# Nanobody substitutions against a Lachnospiraceae helix-turn-helix protein

The target is a DNA-binding helix-turn-helix protein from Lachnospiraceae, possibly a single domain of it.

Target sequence: MKKKYPVIDIKKTGQNIKHIMQMRRMTVKDVQEFLELSTPQSIYHWFDGRNLPTVDNLYALSELFRVPVDALIIGNREFEYGYLEGAAYQRVIIYYQKIMQLKAG

Starting nanobody (VHH): EVQLVESGGGLVQAGGSLRLSCAASGFTITNAYMTWYRQAPGKEREWVAAILASGTTDYADSVKGRFTISRDNSKNTVYLQMNSLKPEDTAVYYCNVLRYRKGVGVFNYWGQGTQVTVSS

In silico complex, binder last:
């Protein structure tokens, strides 16, 4: 079977963000204040799978959570990165981190 | 202009304690994401601890139970209380604030660092 077109799973992505916040003991207030959101409503909409964060929000969240943006997004790609079973993901991250270190000097 | 100034480093015997201070100016720390990092010679900078707007704290596994991050909003100062110090904690310690400015970007601001040396 040929590779499917990549699509983001909005519900799983929001739940993954919620999961990361729980692991780091970050509250909705913490994320709201960091992103300078006037209300927490967008964050709850991510959790409910109603909206994705914007690209800028994902970029900022990756810095706050100290994970790659790719670890925030859950999709339908053939290789499941998974939170816990990401041996292949870990190899890719280690490889790209080594490349980035060489480029940065 | 954002400035962070660390102080309180020094030489201490293993098992001892130090309290680091990070005096902030140019912004208020009340709702800021404030972090301590450290860098040993020849190593990359390592995340150590953070305190968030809610007052929630988080720690690297290597320092959990020994280090405590806190803040005093009236003094615009963040602290790192380091207890049960080990030679492996020897590093330059940096205060950091991570700021997101909508439509502009994400900015890391760093202090100059304070040296902590733990002798055996």
């Amino acid at each position: 079977m040929k590779k499917k077109y990549p699509v983001i799973d909005i519900k799983k992505t929001g739940q993954n963000i919620k999961h990361i916040m729980q692991m780091r003991r970050m509250t909705v207030k913490d994320v709201q204040e960091f992103l300078e959101l006037s209300t927490p409503q967008s964050i709850y909409h991510w959790f409910d799978g109603r909206n994705l964060p914007t690209v800028d929000n994902l970029y900022a969240l990756s810095e706050l959570f100290r994970v790659p943006v790719d670890a925030l997004i859950i999709g339908n790609r053939e290789f499941e990165y998974g939170y816990l079973e990401g041996a292949a993901y870990q190899r890719v991250i280690i490889y790209y981190q080594k490349i980035m270190q060489l480029k940065a000097g | 202009e954002v400035q962070l100034v660390e102080s309180g480093g020094g030489l201490v015997q293993a098992g001892g304690s130090l309290r680091l201070s990070c005096a902030a100016s140019g912004f208020t720390i009340t709702n800021a994401y404030m972090t301590w990092y450290r860098q040993a010679p020849g190593k990359e900078r390592e995340w150590v601890a953070a305190i968030l707007a809610s007052g929630t704290t988080d720690y690297a596994d290597s320092v959990k139970g020994r280090f405590t991050i806190s803040r005093d909003n009236s003094k615009n100062t963040v602290y790192l209380q380091m207890n049960s110090l080990k030679p492996e904690d020897t590093a330059v310690y940096y205060c950091n604030v991570l700021r997101y400015r909508k439509g502009v970007g994400v900015f890391n601001y760093w202090g100059q660092g304070t040296q902590v040396t733990v002798s055996s």

The site is largely helical, with the target's hydrophobic M26, F34, L35, A60 and L64 among acidic D30, E33 and E63 and basic R25 and R66. Numbering is sequential along each chain, not by an antibody scheme.

All structures and binding outcomes here are computational predictions, not measurements. Each variant is built on and compared with the parent sequence, the best design up to that point.

## 1. L52F, T57A, V104G

This variant is predicted to bind far worse than the parent sequence. In the parent, CDR2 residue L52 rests against the target's M26 and D30, while T57 and V104 make no lasting contact. The variant cannot be placed reliably, so no single substitution can be blamed.

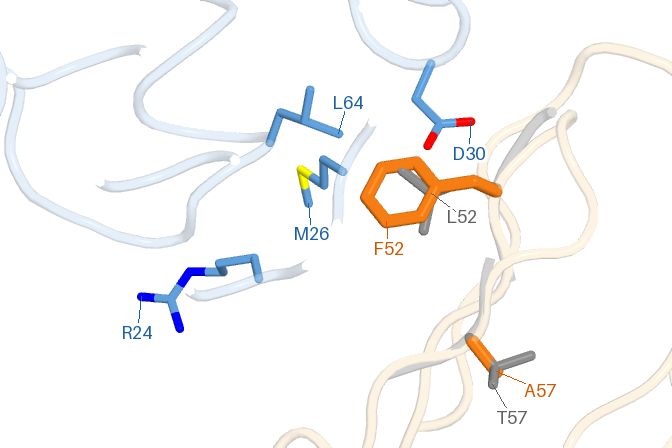
L52F and T57A overlaid on the parent's pose near target R24, M26, D30 and L64, with old side chains gray, new ones orange and target residues blue. Throughout, dashed lines are the polar contacts of just the one model drawn; the description keeps to bonds found in a majority of the models.

## 2. T56K, L98F, Y100W

With these substitutions in place, the modelled binder falls far short of the parent. Binder T56 lies against target R25, and in CDR3, L98 meets target F34 and E63 while Y100 covers F34, L35 and A60. No dependable pose emerges. Lysine may be repelled by R25, or the larger rings may crowd the surface.

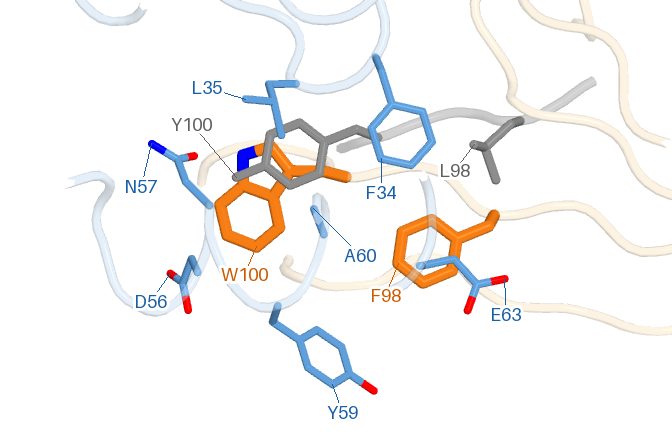
Y100W and L98F beside target F34, L35, A60 and E63.

## 3. Y33V

Y33V lowers predicted affinity. This CDR1 tyrosine leans on target L64, and with valine the binding mode becomes uncertain. The short, branched side chain probably cannot cover what the ring covers.

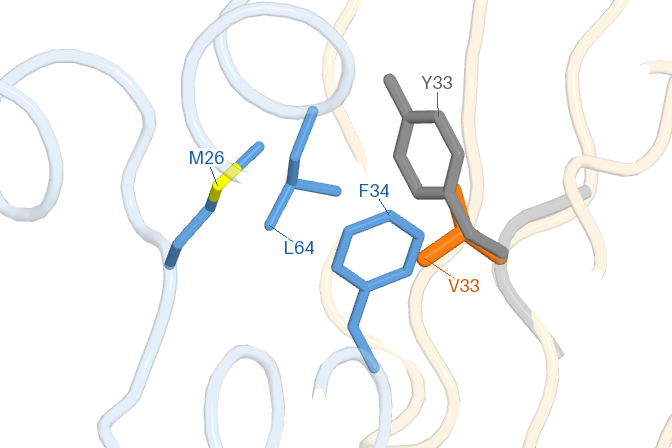
Y33V overlaid on the parent's pose near target M26, F34 and L64.

## 4. N31I, D58Y, Y100R

The prediction for this combination is much poorer than for the parent. It changes the binder residues that touch target E33 (N31), graze R24 (D58) and cover the F34 patch (Y100). Without a credible complex, their effects cannot be separated.

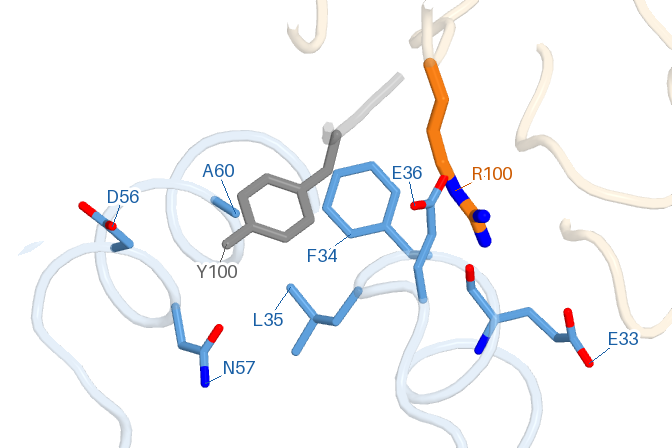
Y100R overlaid on the parent's pose near target F34, L35, D56 and N57.

## 5. T56E

With T56E, the binder is expected to underperform the parent by a wide margin. Glutamate might seem a natural partner for target R25, which the threonine touches, but the model finds no convincing pose. Target D30 is also close, so charge repulsion or the extra length may be responsible.

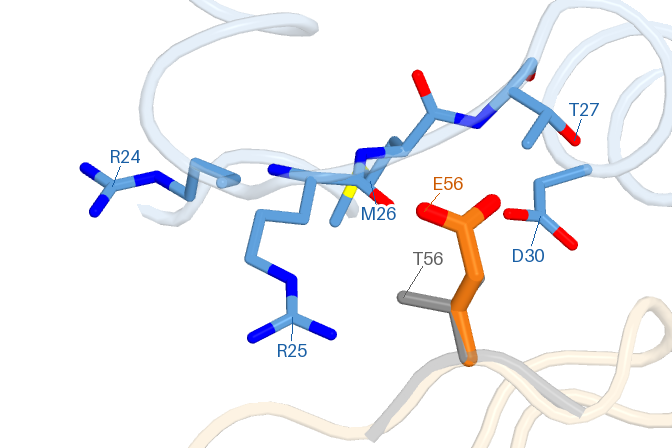
T56E overlaid on the parent's pose near target R24, R25 and D30.

## 6. T56Q, Y100H, R101D

These substitutions cost a great deal of predicted affinity, and the pose is unresolved. Binder T56 and Y100 both touch the target in the parent, whereas R101 has no stable partner. Glutamine is neutral, so length may matter at position 56, although the smaller ring at 100 or the charge reversal at 101 could equally be the cause.

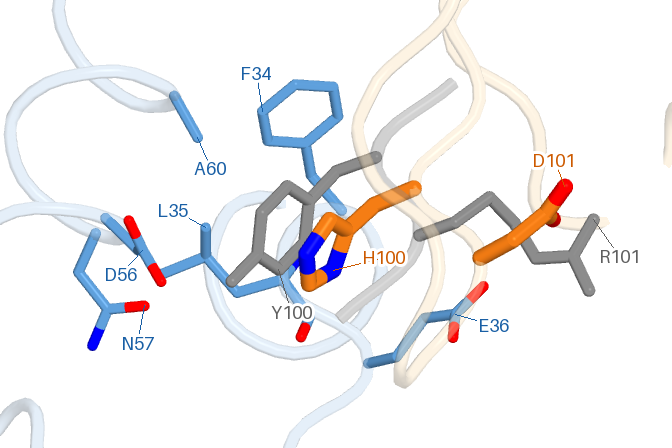
Y100H and R101D overlaid on the parent's pose near target F34, L35, E36 and D56.

## 7. Y33F, S54R, Y100K

This variant is computed to be far weaker than the parent. Binder S54 hydrogen-bonds to target D30 through both side chain and backbone, a close fit that arginine may not reproduce. Y33 also loses its hydroxyl and Y100 its ring, and no reliable pose shows which matters.

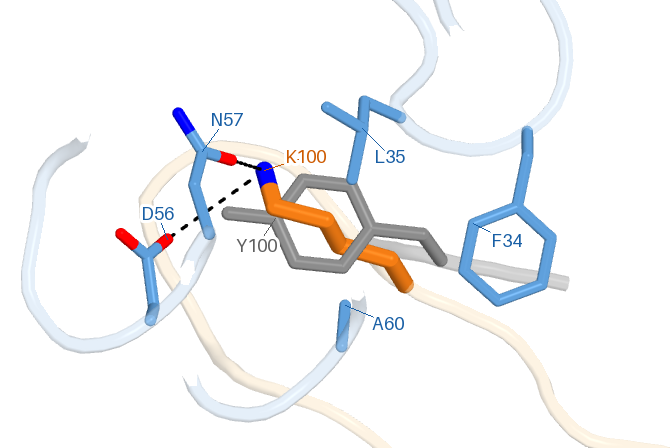
Y100K beside target F34, L35, D56 and N57.

## 8. Y33F, A53V, Y100V

Carrying these substitutions, the binder trails the parent badly in the model, and its placement is uncertain. Binder A53 sits against target E33 with its backbone bonded to D30, perhaps leaving little room for branching. Valine at 100 also offers much less surface to the target's hydrophobic patch.

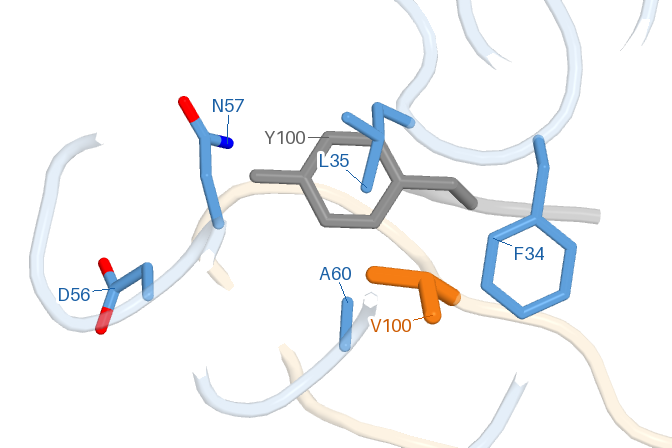
Y100V beside target F34, L35 and A60.

## 9. L52F, D58E, Y100R

Together, these substitutions raise predicted affinity, and the variant becomes the parent sequence. Binder F52 keeps the leucine's contacts with target M26 and D30 and extends to L64. Binder E58, a methylene longer than aspartate, turns a glancing contact with target R24 into a salt bridge.

Binder R100 still lies along target F34, L35 and A60, but adds a salt bridge to D56 and hydrogen bonds to N57 and the L35 backbone. Arginine's aliphatic stem and charged tip suit a hydrophobic patch with a polar rim.

Elsewhere, binder Y33 gains a hydrogen bond to target R24, and T56 one to D30. Binder N31 and A53 ease away from target E33, and A53 loses its bond to D30. L52F and Y100R each appeared in a much weaker variant earlier, so context evidently matters and the credit belongs to the set.

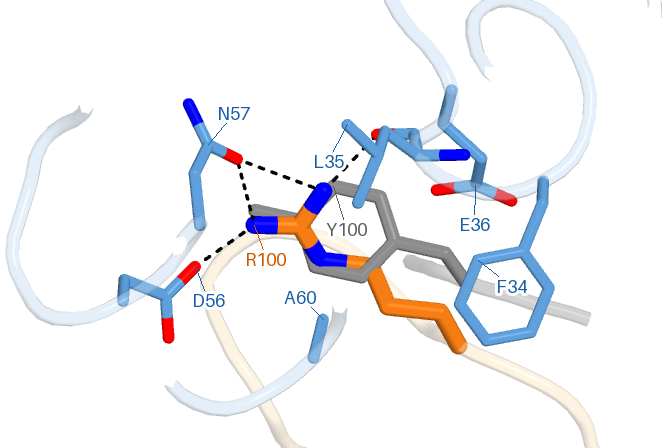
Y100R beside target F34, L35, D56, N57 and A60.

## 10. F52L, A53G, L98I

Against the parent, this variant is predicted to be far worse and has no trustworthy pose. Leucine at 52 presumably gives up the reach to target L64. Glycine may loosen CDR2, and isoleucine changes the shape presented to target F34 and E63.

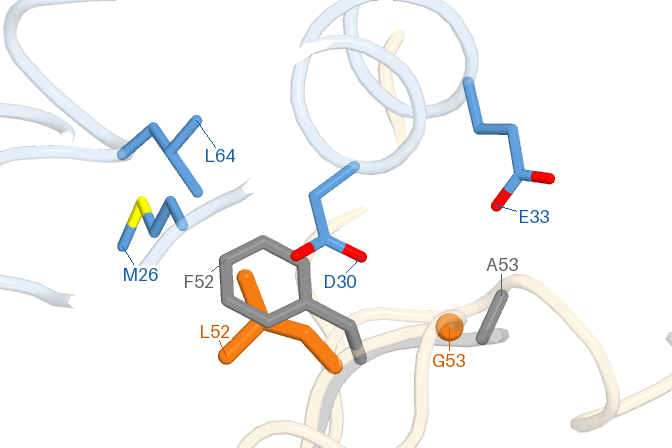
F52L and A53G beside target M26, D30, E33 and L64.

## 11. Y33D, E58Y, R101H

With these substitutions, modelled binding drops far below the parent's, and no clear complex forms. Binder Y33 and E58 both hold target R24, while R101 only brushes E36. The likely costs are the loss of E58's charge and an aspartate where a ring met target L64.

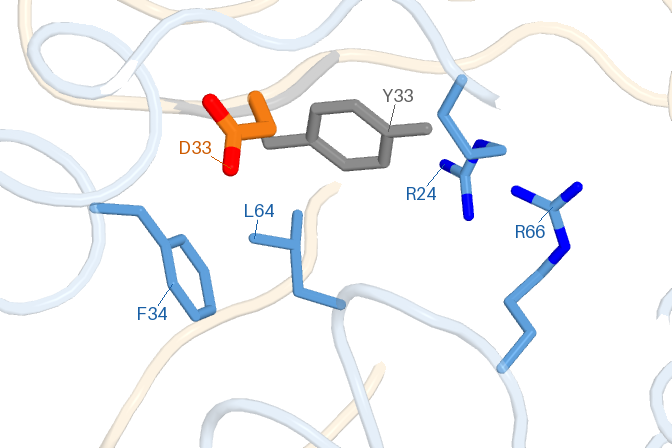
Y33D overlaid on the parent's pose near target R24, F34 and L64.

## 12. S54D

S54D causes a large loss of predicted affinity. The binder's serine hydrogen-bonds to target D30, and the variant cannot be positioned with confidence. Replacing a hydroxyl donor with a carboxylate probably turns that attraction into repulsion.

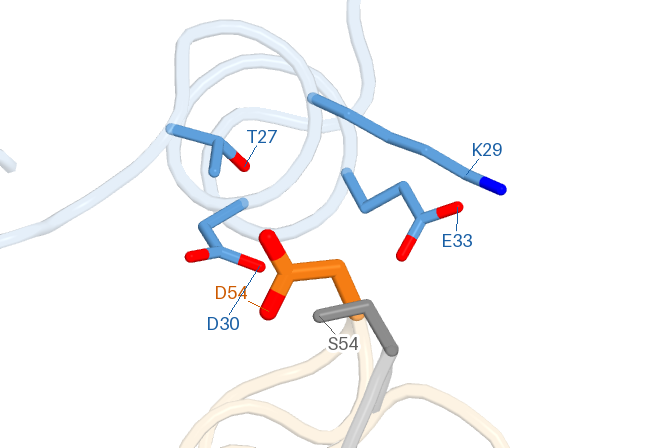
S54D overlaid on the parent's pose near target K29, D30 and E33.

## 13. N108R

N108R is predicted to bind better than the parent and is carried forward. The CDR3 asparagine hardly reaches target E63, whereas arginine forms a salt bridge with it and a hydrogen bond to its backbone. Binder V106 also picks up target Y59, while R100 slips off A60. The gain belongs to this one substitution, plausibly through its length and charge.

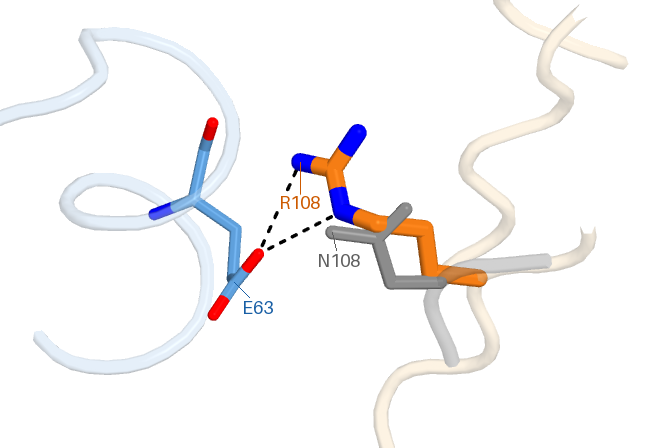
N108R beside target E63.

## 14. S54A, L98F, R101K

With these in place, the binder is expected to be far weaker than the parent. Binder A54 touches target K29 but cannot make the serine's bond to D30. F98 retains target F34 and E63, and K101 loses the faint contact with E36.

Other CDR3 contacts go too: binder R100 with target F34, V106 with Y59, and K102's backbone bond to E36. The missing hydroxyl and a loop disturbed by the larger ring may both contribute.

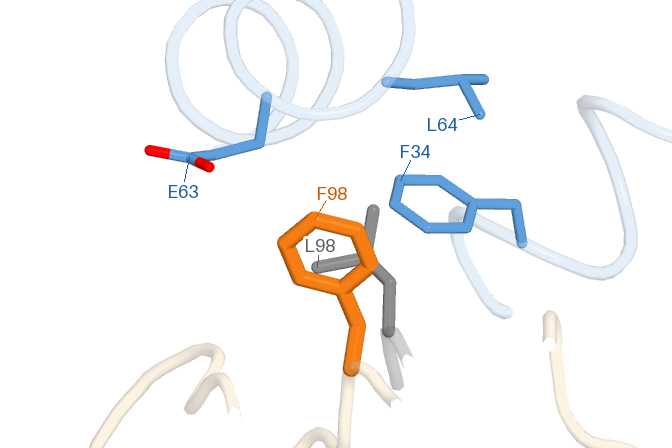
L98F beside target F34, E63 and L64.

## 15. R100Y, K102N, V106N

Predicted affinity falls steeply with these substitutions, leaving no well-defined pose. Tyrosine cannot reproduce binder R100's salt bridge to target D56, and asparagine puts a polar group where V106 meets target Y59, A60 and E63. Binder K102's bond to target E36 uses the backbone, so its replacement is harder to interpret.

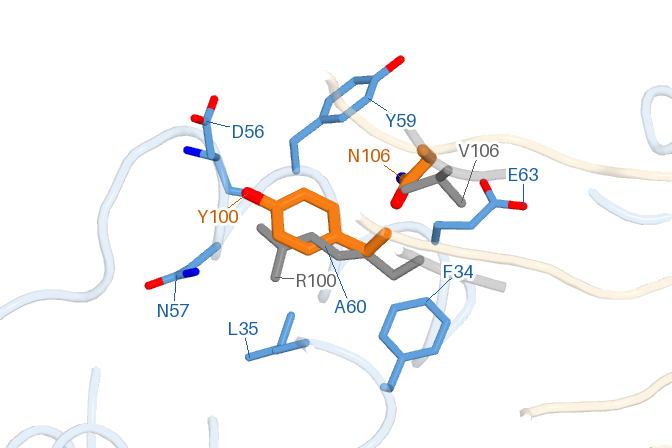
R100Y and V106N beside target D56, N57, Y59, A60 and E63.

## 16. I29L, K102R, V104G

This variant is computed to bind better than the parent and replaces it. Binder position 29 has no stable target contact before or after, R102 gives up the lysine's hold on target E36, and G104 just grazes target D56. Binder N31 now meets target E33 and E36, and R100 gains E36 but leaves F34, while V106 leaves Y59.

These contacts do not clearly explain the gain. Glycine may let CDR3 settle differently, though V104G was also part of the much weaker first variant.

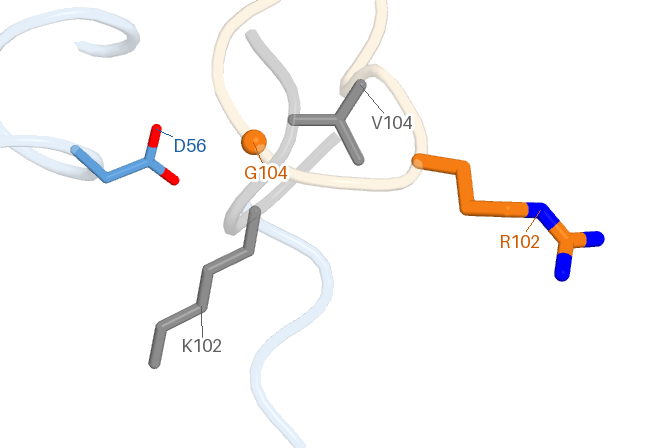
K102R and V104G near target D56, with the old binder overlaid on the new pose.

## What this target wants from a binder

The best design is variant 16, which carries I29L, L52F, D58E, Y100R, K102R, V104G and N108R. It is predicted to bind far better than the start, with a confidently modelled interface.

Final sequence: EVQLVESGGGLVQAGGSLRLSCAASGFTLTNAYMTWYRQAPGKEREWVAAIFASGTTEYADSVKGRFTISRDNSKNTVYLQMNSLKPEDTAVYYCNVLRRRRGGGVFRYWGQGTQVTVSS

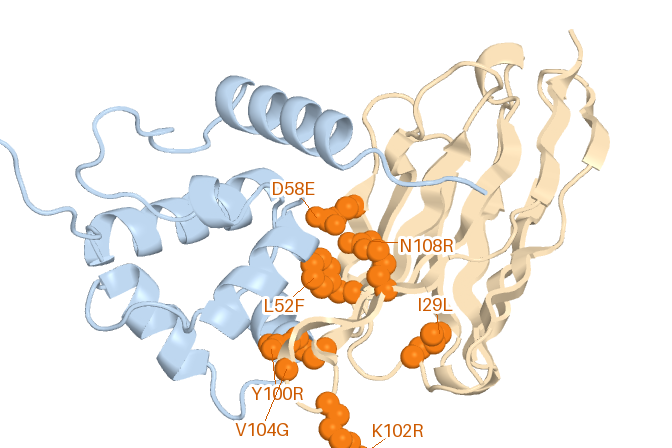
The whole final complex, with the target pale blue, the binder pale orange and side chains that differ from the start as orange spheres.

The predictions favor hydrophobic cover for the target's M26, F34, A60 and L64, supplied by aromatic residues at binder 33 and 52 and aliphatic ones at 98 and 106. Around this they favor long, complementary charges: binder E58 for target R24, R100 for D56 and R108 for E63. Small hydroxyl residues at binder 54 and 56 suit target D30.

The binder's framework contributes in the model too, with W47 against target R66, and R45 and Y94 at the target's C-terminal end, though none of these was varied.

The predictions argue against acidic residues at binder 54 or 56 and against shrinking Y33 to valine. Every variant that replaces L98 also fares poorly, although each carries other changes. The clearest single gain comes from extending a marginal contact into a salt bridge while leaving the hydrophobic side chains unchanged.